Reading an antibody interface with a Bacillus DUF4176 protein

The starting design is an antibody Fv that sits across the strands of a DUF4176 domain-containing protein from Bacillus and reaches a neighboring helix.

Target: MKVIVESIETKGENLFVVGNLKAYQVYGYLIDADVYFELGPSFKGRFYFPGEQEMSFSKAEKKIRELFTEQKGD

Starting design: VH: QVQLVQSGAEVKKPGASVKVSCKASGYSVTEQSVHWVRQAPGQGLEWMGRINPSLGTAKYAPRLQDRVTMTRDTSTSTVYMELSSLRSEDTAVYYCARLDRLHNNYWGQGTTVTVSS VL: DVVMTQSPLSLPVTLGQPASISCKSSQSLESDDGITYLNWFQQRPGQSPRRLIYWASKRDSGVPDRFSGSGSGTDFTLKISRVEAEDVGVYYCMQRLDRPVTFGQGTRLEIK

Predicted complex (target, then binder):
Amino acid sequence: MKVIVESIETKGENLFVVGNLKAYQVYGYLIDADVYFELGPSFKGRFYFPGEQEMSFSKAEKKIRELFTEQKGD
Amino acid sequence: QVQLVQSGAEVKKPGASVKVSCKASGYSVTEQSVHWVRQAPGQGLEWMGRINPSLGTAKYAPRLQDRVTMTRDTSTSTVYMELSSLRSEDTAVYYCARLDRLHNNYWGQGTTVTVSS
Amino acid sequence: DVVMTQSPLSLPVTLGQPASISCKSSQSLESDDGITYLNWFQQRPGQSPRRLIYWASKRDSGVPDRFSGSGSGTDFTLKISRVEAEDVGVYYCMQRLDRPVTFGQGTRLEIK
């Protein structure tokens, strides 16, 4: 299985203290990727991963791959 | 056939703004991010930023972040780059491009922006 | 940011002779899937850049087979087996392993 990320976008909001901008809070990431399965099926999708504070193409590809593989025990 | 067609050359005075358009034909502009890259005379390529036209979200090079804005109009399959507070060192050819990791890359024909007194 | 370093910056070549351009990255350009996200572009005088090579070694459609890319990890090479007059221009490597997009400084190829 190949996962090829084409874009990574932050999702978040501005945080205010007493009406003043304090910071930008990242709540997660929207990811556009192409997924190629070994037997030939493929698709393009948009994925949302909440709770991440950072994201890279490598990390996004890994997280998307994990969605389509058997989970090992919690 | 996929093409990125840019607006025509601009001559501007220092302190003005310029807005360059980039129209996608042969595909919907919302399919992939569009990057903006500029090239000063005799110099290399400088990445300015990119826009995701589907979401309307953009990310800019830190050096230009306070002067550049990227927008889109999905109904016309067009993206825009606006650079404000122009200086003579902003004289360059401005390109829009698809720089996809998997899919084909495409470059617009370039838009010459000349900033002179 | 991933720093891309090209050498040489100026490359005079005799027509019909081979040319070789080096590009080094500050980190590996190989993904976990084994894809190397290194591109080569050609910019002829007065024209937009055109991609020649993607994934380090794959030629784009319509690119003559005298162009070849090789390398892995952090060291990459673009070769032209026999330089022709239309090959005059500036060549750039570019990485797409991670954001932001970064380019080499360019190599100006000229005919002696």

Numbering is sequential along each chain, not by an antibody scheme. Heavy CDR-H2 surrounds target Glu9, CDR-H3 lies along target Ile4 to Glu6, and the light loops reach target Phe57 and Arg65 on the helix. All structures and binding outcomes here are computational estimates, and none has been measured. Each design is compared with the parent sequence, the best so far, and only improvements carry forward.

1. Does heavy Gln32 to Pro leave predicted affinity intact? Result: No, it drops. This CDR-H1 glutamine only grazes target Glu6 and Lys44, so the cost may come from proline constraining the loop.

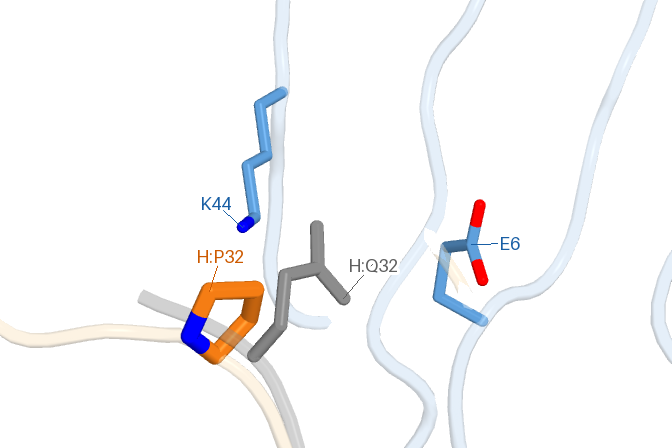
Heavy Gln32 to Pro on the parent's pose near target Glu6 and Lys44, with the old side chain gray, the new orange and target residues blue. Each close-up shows one of several predicted models, with close polar atoms joined by dashes; the text counts only contacts that most of the models share.

2. Does heavy Asn52 to Pro hurt predicted binding? Result: Yes, it does. The asparagine hydrogen-bonds to target Ser7, Glu9 and Asp32. Proline cannot donate such bonds and may also distort CDR-H2.

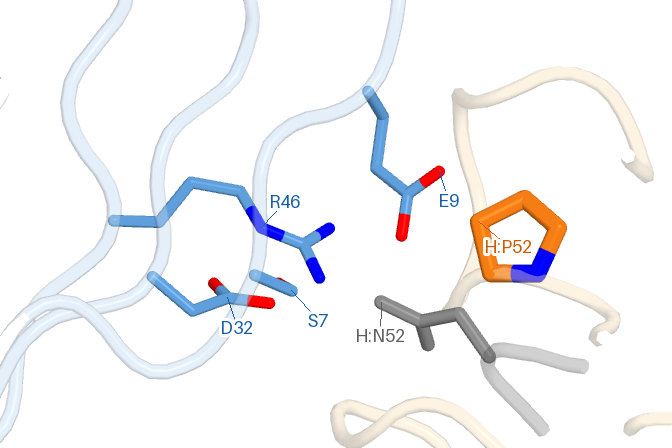
Heavy Asn52 to Pro, with target Ser7, Glu9 and Asp32.

3. If heavy Ser54 to Met and Arg101 to His were the only changes, would predicted binding remain the same? Result: No, it would decrease. Heavy Ser54 hydrogen-bonds to target Arg46, while heavy Arg101 binds the strand backbone, rests against target Phe57 and pairs with Glu61. Methionine lacks the hydroxyl, and histidine is shorter and mostly neutral, so either could be responsible.

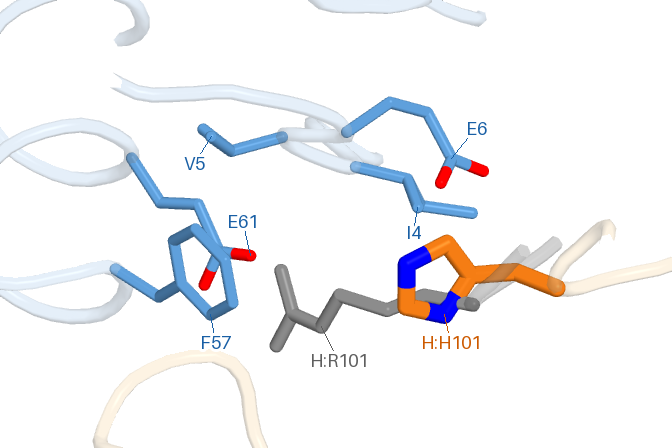
Heavy Arg101 to His on the parent's pose, with target Val5, Phe57 and Glu61.

4. Do heavy Gln32 to Tyr, Ser54 to Glu and Leu102 to Asp preserve computed affinity? Result: No, it falls. The leucine lies against target Ile4, Asp34 and Tyr36. Aspartate there would trade nonpolar contact for likely repulsion, though the other mutations may contribute.

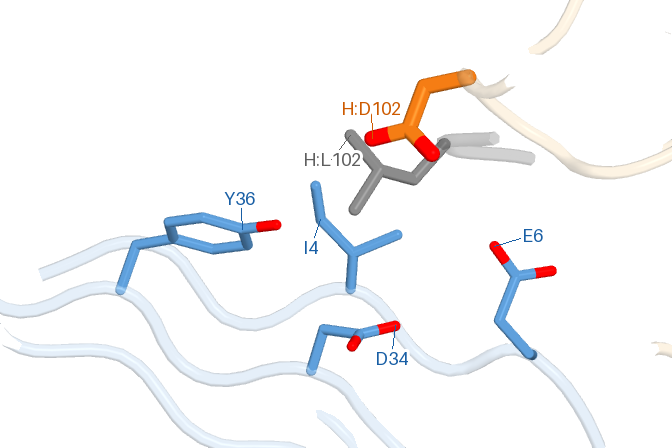
Heavy Leu102 to Asp on the parent's pose, with target Ile4, Asp34 and Tyr36.

5. Does light Arg99 to Lys harm modelled binding? Result: Yes, it weakens. This CDR-L3 arginine touches target Ile8 and Phe57 and hydrogen-bonds to the Met55 backbone. Lysine keeps the charge, suggesting that positive charge alone is not what this position supplies.

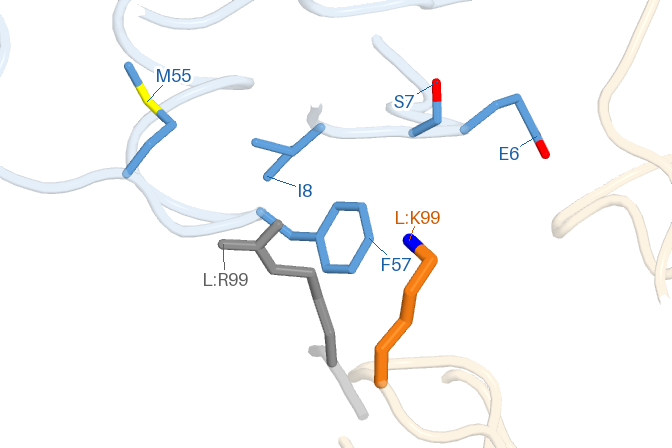
Light Arg99 to Lys, with target Ile8, Met55 and Phe57.

6. With only heavy Asn52 to Tyr, Leu55 to Gln and Asp100 to Asn, would predicted binding stay the same? Result: Yes, roughly. Tyrosine gives up asparagine's hydrogen bonds but bonds to target Arg46, and glutamine shifts from target Glu9 and Arg46 to Leu30. Heavy Asn100 removes a negative charge beside target Glu6. Gains and losses may cancel, and the parent sequence stays.

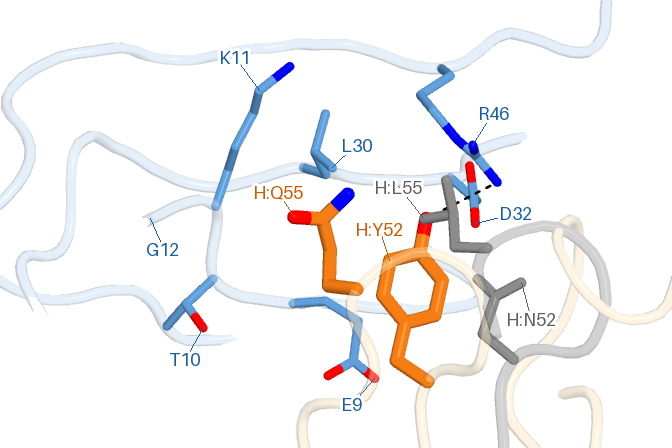
Heavy Asn52 to Tyr and Leu55 to Gln, with target Glu9, Leu30 and Arg46.

7. Does expected affinity survive heavy Arg50 to Ser, Leu55 to Phe and Arg101 to Gln? Result: No, it declines. The arginines form salt bridges to target Glu9 and Glu61, which neutral replacements cannot keep. Phenylalanine also adds bulk near target Arg46, so the cause is not isolated.

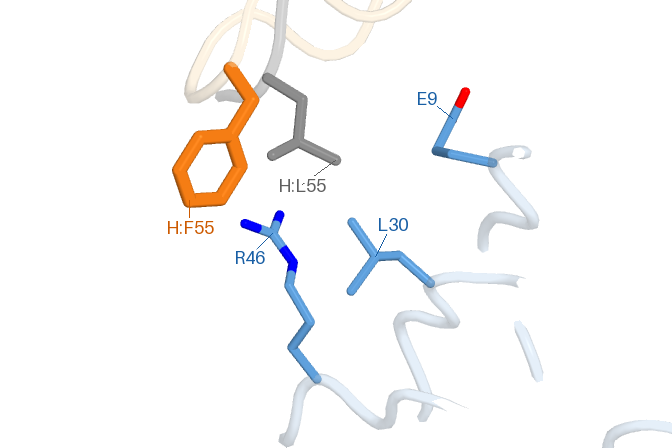
Heavy Leu55 to Phe on the parent's pose, with target Glu9, Leu30 and Arg46.

8. Does heavy Thr57 to Asp hurt computed binding? Result: Yes, it suffers. Threonine hydrogen-bonds to target Glu9, and replacing its hydroxyl with a carboxylate probably turns attraction into repulsion.

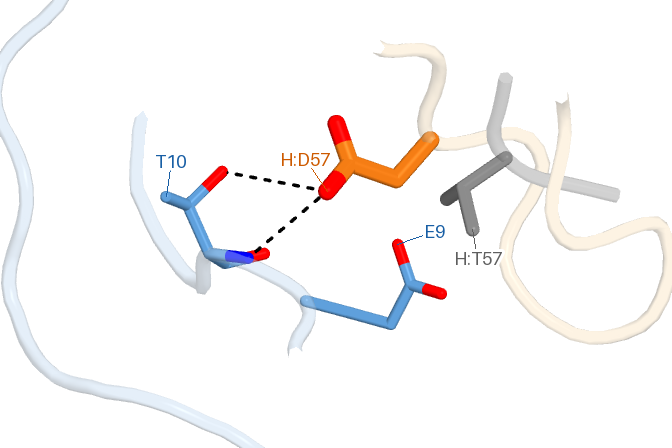
Heavy Thr57 to Asp, with target Glu9 and Thr10.

9. If heavy Ser54 to Thr, light Asp98 to Gly and light Arg99 to Gln were the only differences, would predicted binding hold? Result: No, it would fall. Threonine retains a hydroxyl for target Arg46, and light Asp98 only skims target Ser56 and Phe57. Losing arginine's reach or loosening CDR-L3 with glycine could explain the decline.

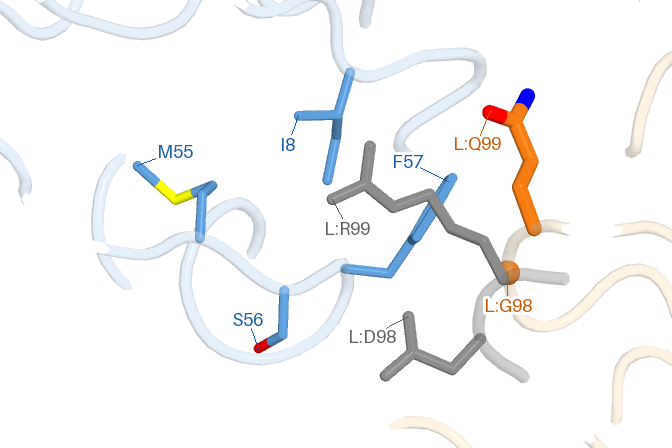
Light Arg99 to Gln and Asp98 to Gly, with target Ile8, Ser56 and Phe57.

10. Do heavy Leu102 to Pro, light Asp33 to Gln and light Asp98 to Glu leave predicted affinity intact? Result: Yes, approximately, and the parent sequence stays. Proline removes the backbone NH where leucine bonds to target Glu6, and glutamine removes the charge paired with target Arg65. This design cannot be placed reliably, so contacts do not explain the tolerance.

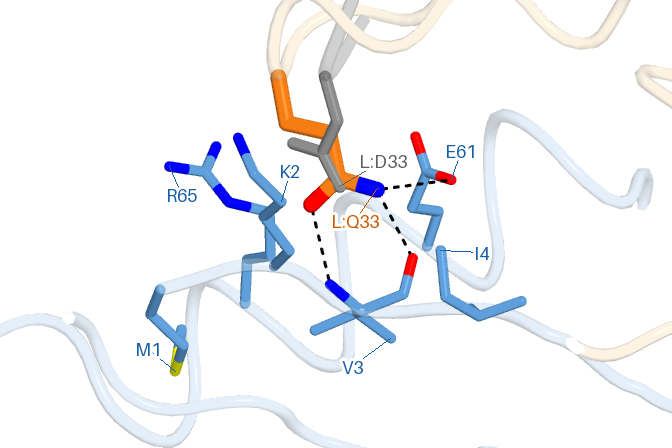
Light Asp33 to Gln, with target Val3, Glu61 and Arg65.

11. Do heavy Val29 to Ile, heavy Leu102 to Pro and light Asp33 to Leu impair modelled binding? Result: Yes, they do. Heavy Val29 has no lasting target contact, and the proline also appears in design 10. Suspicion therefore falls tentatively on light Leu33, whose side chain cannot make aspartate's polar bonds to target Val3 and Arg65.

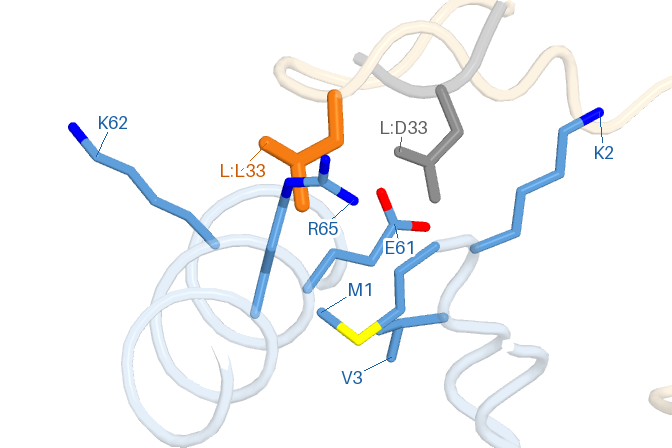
Light Asp33 to Leu, with target Val3, Glu61 and Arg65.

12. With just heavy Gln32 to Arg and Asp100 to Thr, would predicted binding remain the same? Result: No, it would increase greatly. Arginine forms a salt bridge with target Asp34 despite nearby Lys44, and threonine rests against target Glu6 where aspartate brings a like charge. Heavy His103 switches its hydrogen bond from target Asp34 to Tyr36, while heavy Leu102 loses its Asp34 contact and Glu6 bond. Both mutations plausibly suit this acidic patch, and together they enter the parent sequence.

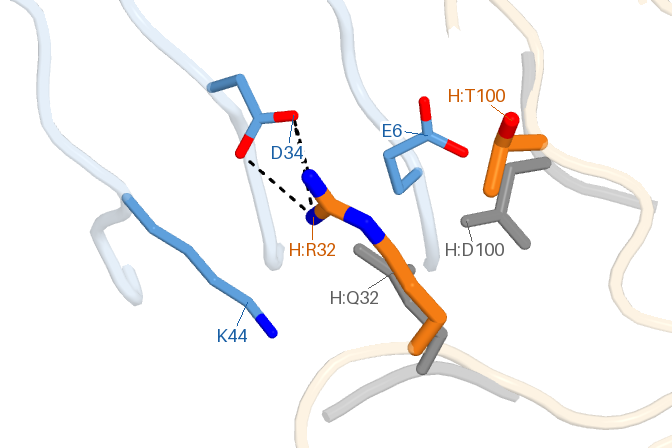
Heavy Gln32 to Arg and Asp100 to Thr, with target Glu6, Asp34 and Lys44.

13. Do light Asp98 to Met and Arg99 to Phe maintain computed affinity? Result: No, it drops. Methionine finds no stable partner. Phenylalanine merely brushes target Phe57 and loses arginine's contacts with Ile8 and Met55, so the added hydrophobic surface seems to go unused.

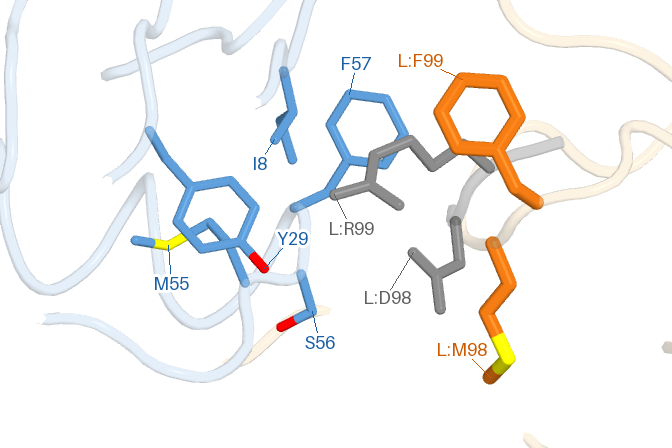
Light Arg99 to Phe and Asp98 to Met, with target Ile8, Met55 and Phe57.

14. Do heavy Thr100 to His, heavy Arg101 to Trp and light Asp33 to Glu hurt predicted binding? Result: Yes, it weakens. Histidine gains a hydrogen bond to target Asp34, but tryptophan trades arginine's network with target Val5, Glu6, Phe57 and Glu61 for contact with Ile4. Light Glu33 keeps the bridge to target Arg65 while approaching Glu61. The lost network and added repulsion probably outweigh the gains.

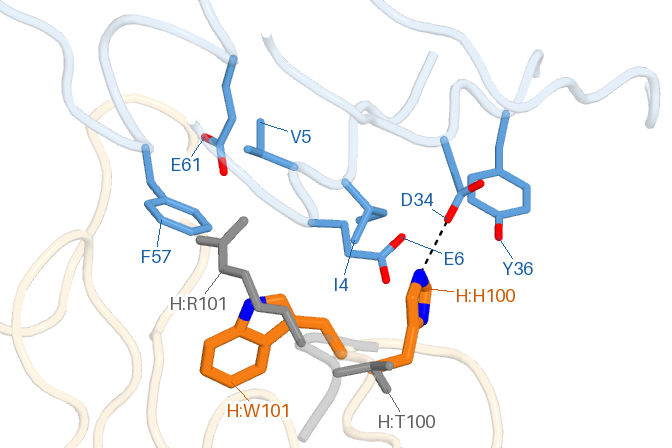
Heavy Arg101 to Trp and Thr100 to His, with target Ile4, Asp34 and Glu61.

15. If light Asp33 to Gln were the only difference from the parent sequence, would modelled binding be unchanged? Result: No, it would increase. Glutamine gives up the salt bridge but lies against target Val3 and Arg65, hydrogen-bonding to the Val3 backbone and Glu61. A neutral amide appears to suit this spot between opposite charges, and it carries forward.

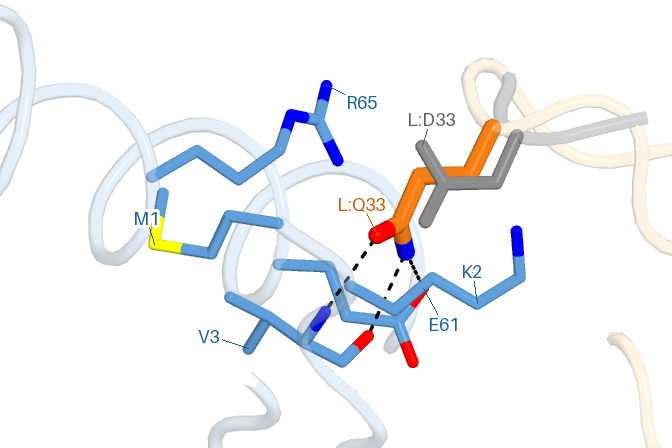
Light Asp33 to Gln, with target Val3, Glu61 and Arg65.

16. Is predicted affinity intact after heavy Asn52 to Lys, light Gln33 to His and light Trp55 to Glu? Result: No, it falls sharply. Lysine may be too long for asparagine's place among target Ser7, Glu9 and Asp32. Histidine may miss glutamine's bonds, and glutamate removes the ring lying against target Lys2. Without a dependable pose, these remain possibilities.

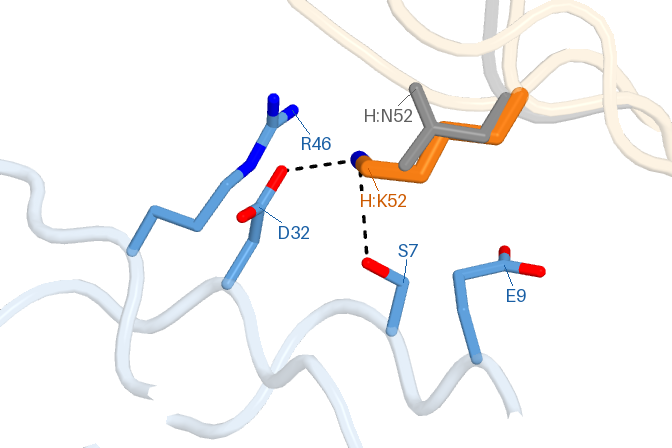
Heavy Asn52 to Lys, with target Ser7, Glu9 and Asp32.

17. Do heavy Glu31 to Asp, heavy Val34 to Ile and light Arg99 to Glu harm computed binding? Result: No, they help, and all carry forward. Heavy Asp31 keeps the backbone bond to target Lys44, and heavy Ile34 stays out of steady contact. Light Glu99 still meets target Phe57 but loses Ile8 and Met55. Target Glu6 leaves heavy Thr100 and Arg101 for a salt bridge with heavy Arg32 and a bond to the heavy Ser33 backbone. That rearrangement may explain the gain, though no single mutation can be credited.

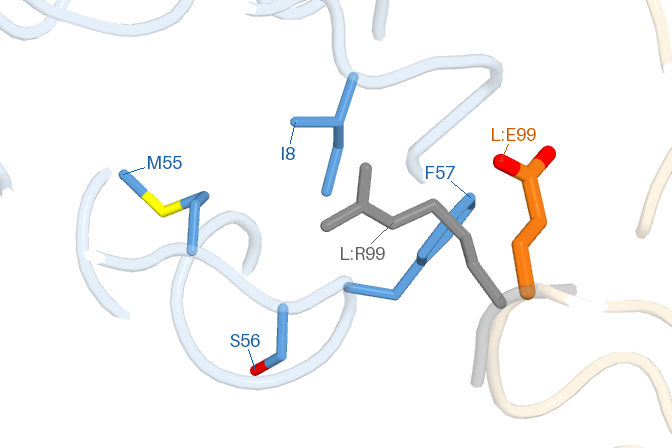
Light Arg99 to Glu, with target Ile8, Met55 and Phe57.

18. With only heavy Leu55 to Ile, heavy Arg101 to Phe and light Ser31 to Met, would predicted binding stay level? Result: No, it would decrease greatly. Phenylalanine cannot reproduce arginine's bonds to target Val5 and Glu61, making it a likely cause. Isoleucine may also fit differently against target Glu9 and Arg46, and methionine adds bulk where serine just reaches Glu61.

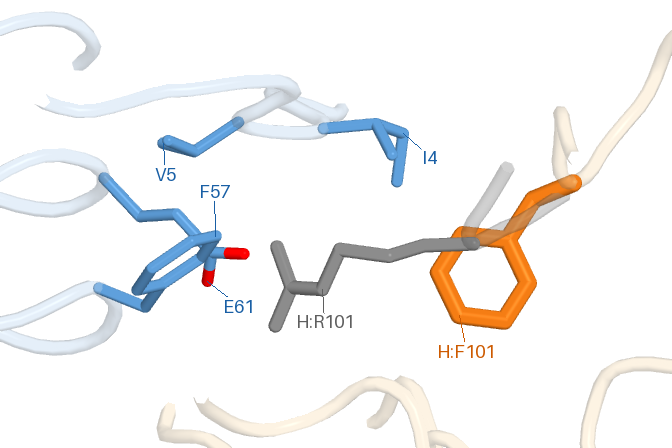
Heavy Arg101 to Phe, with target Val5, Phe57 and Glu61.

Design 17 is the best of the series, predicted to bind far better than the start, with moderate confidence in its modelled interface. It carries heavy Asp31, Arg32, Ile34 and Thr100, plus light Gln33 and Glu99.

Final design: VH: QVQLVQSGAEVKKPGASVKVSCKASGYSVTDRSIHWVRQAPGQGLEWMGRINPSLGTAKYAPRLQDRVTMTRDTSTSTVYMELSSLRSEDTAVYYCARLTRLHNNYWGQGTTVTVSS VL: DVVMTQSPLSLPVTLGQPASISCKSSQSLESDQGITYLNWFQQRPGQSPRRLIYWASKRDSGVPDRFSGSGSGTDFTLKISRVEAEDVGVYYCMQRLDEPVTFGQGTRLEIK

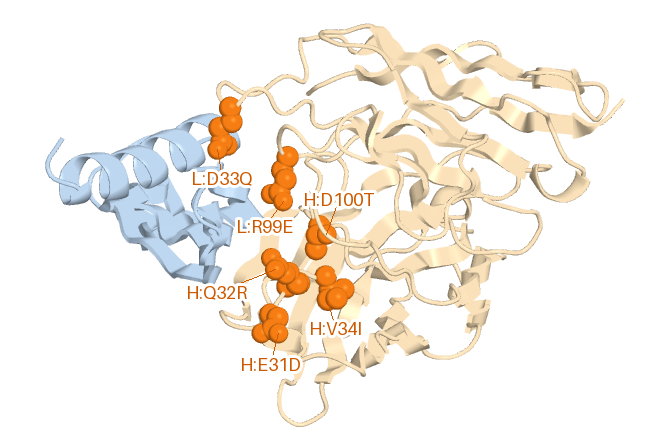
The final complex, with the target pale blue, the binder pale orange and side chains that differ from the start as orange spheres.

The predictions favor a binder that complements this target's acidic residues: arginine at heavy 32 for target Glu6 and Asp34, at heavy 50 for Glu9, and at heavy 101 for Glu61. Every design replacing heavy Arg101 fares worse, though always alongside other mutations. Around target Glu9 and Arg46, they favor compact hydrogen-bonding residues at heavy 52, 54 and 57 beside heavy Leu55, although heavy Tyr52 and Gln55 are tolerated in one combination. Neutral polar side chains suit heavy 100 and light 33. Light 99 can meet target Phe57 as either arginine or glutamate, so it follows no simple charge rule.

The predictions disfavor acids facing target acids, proline at heavy 32 or 52, and hydrophobic or aromatic replacements that sacrifice a network of polar bonds.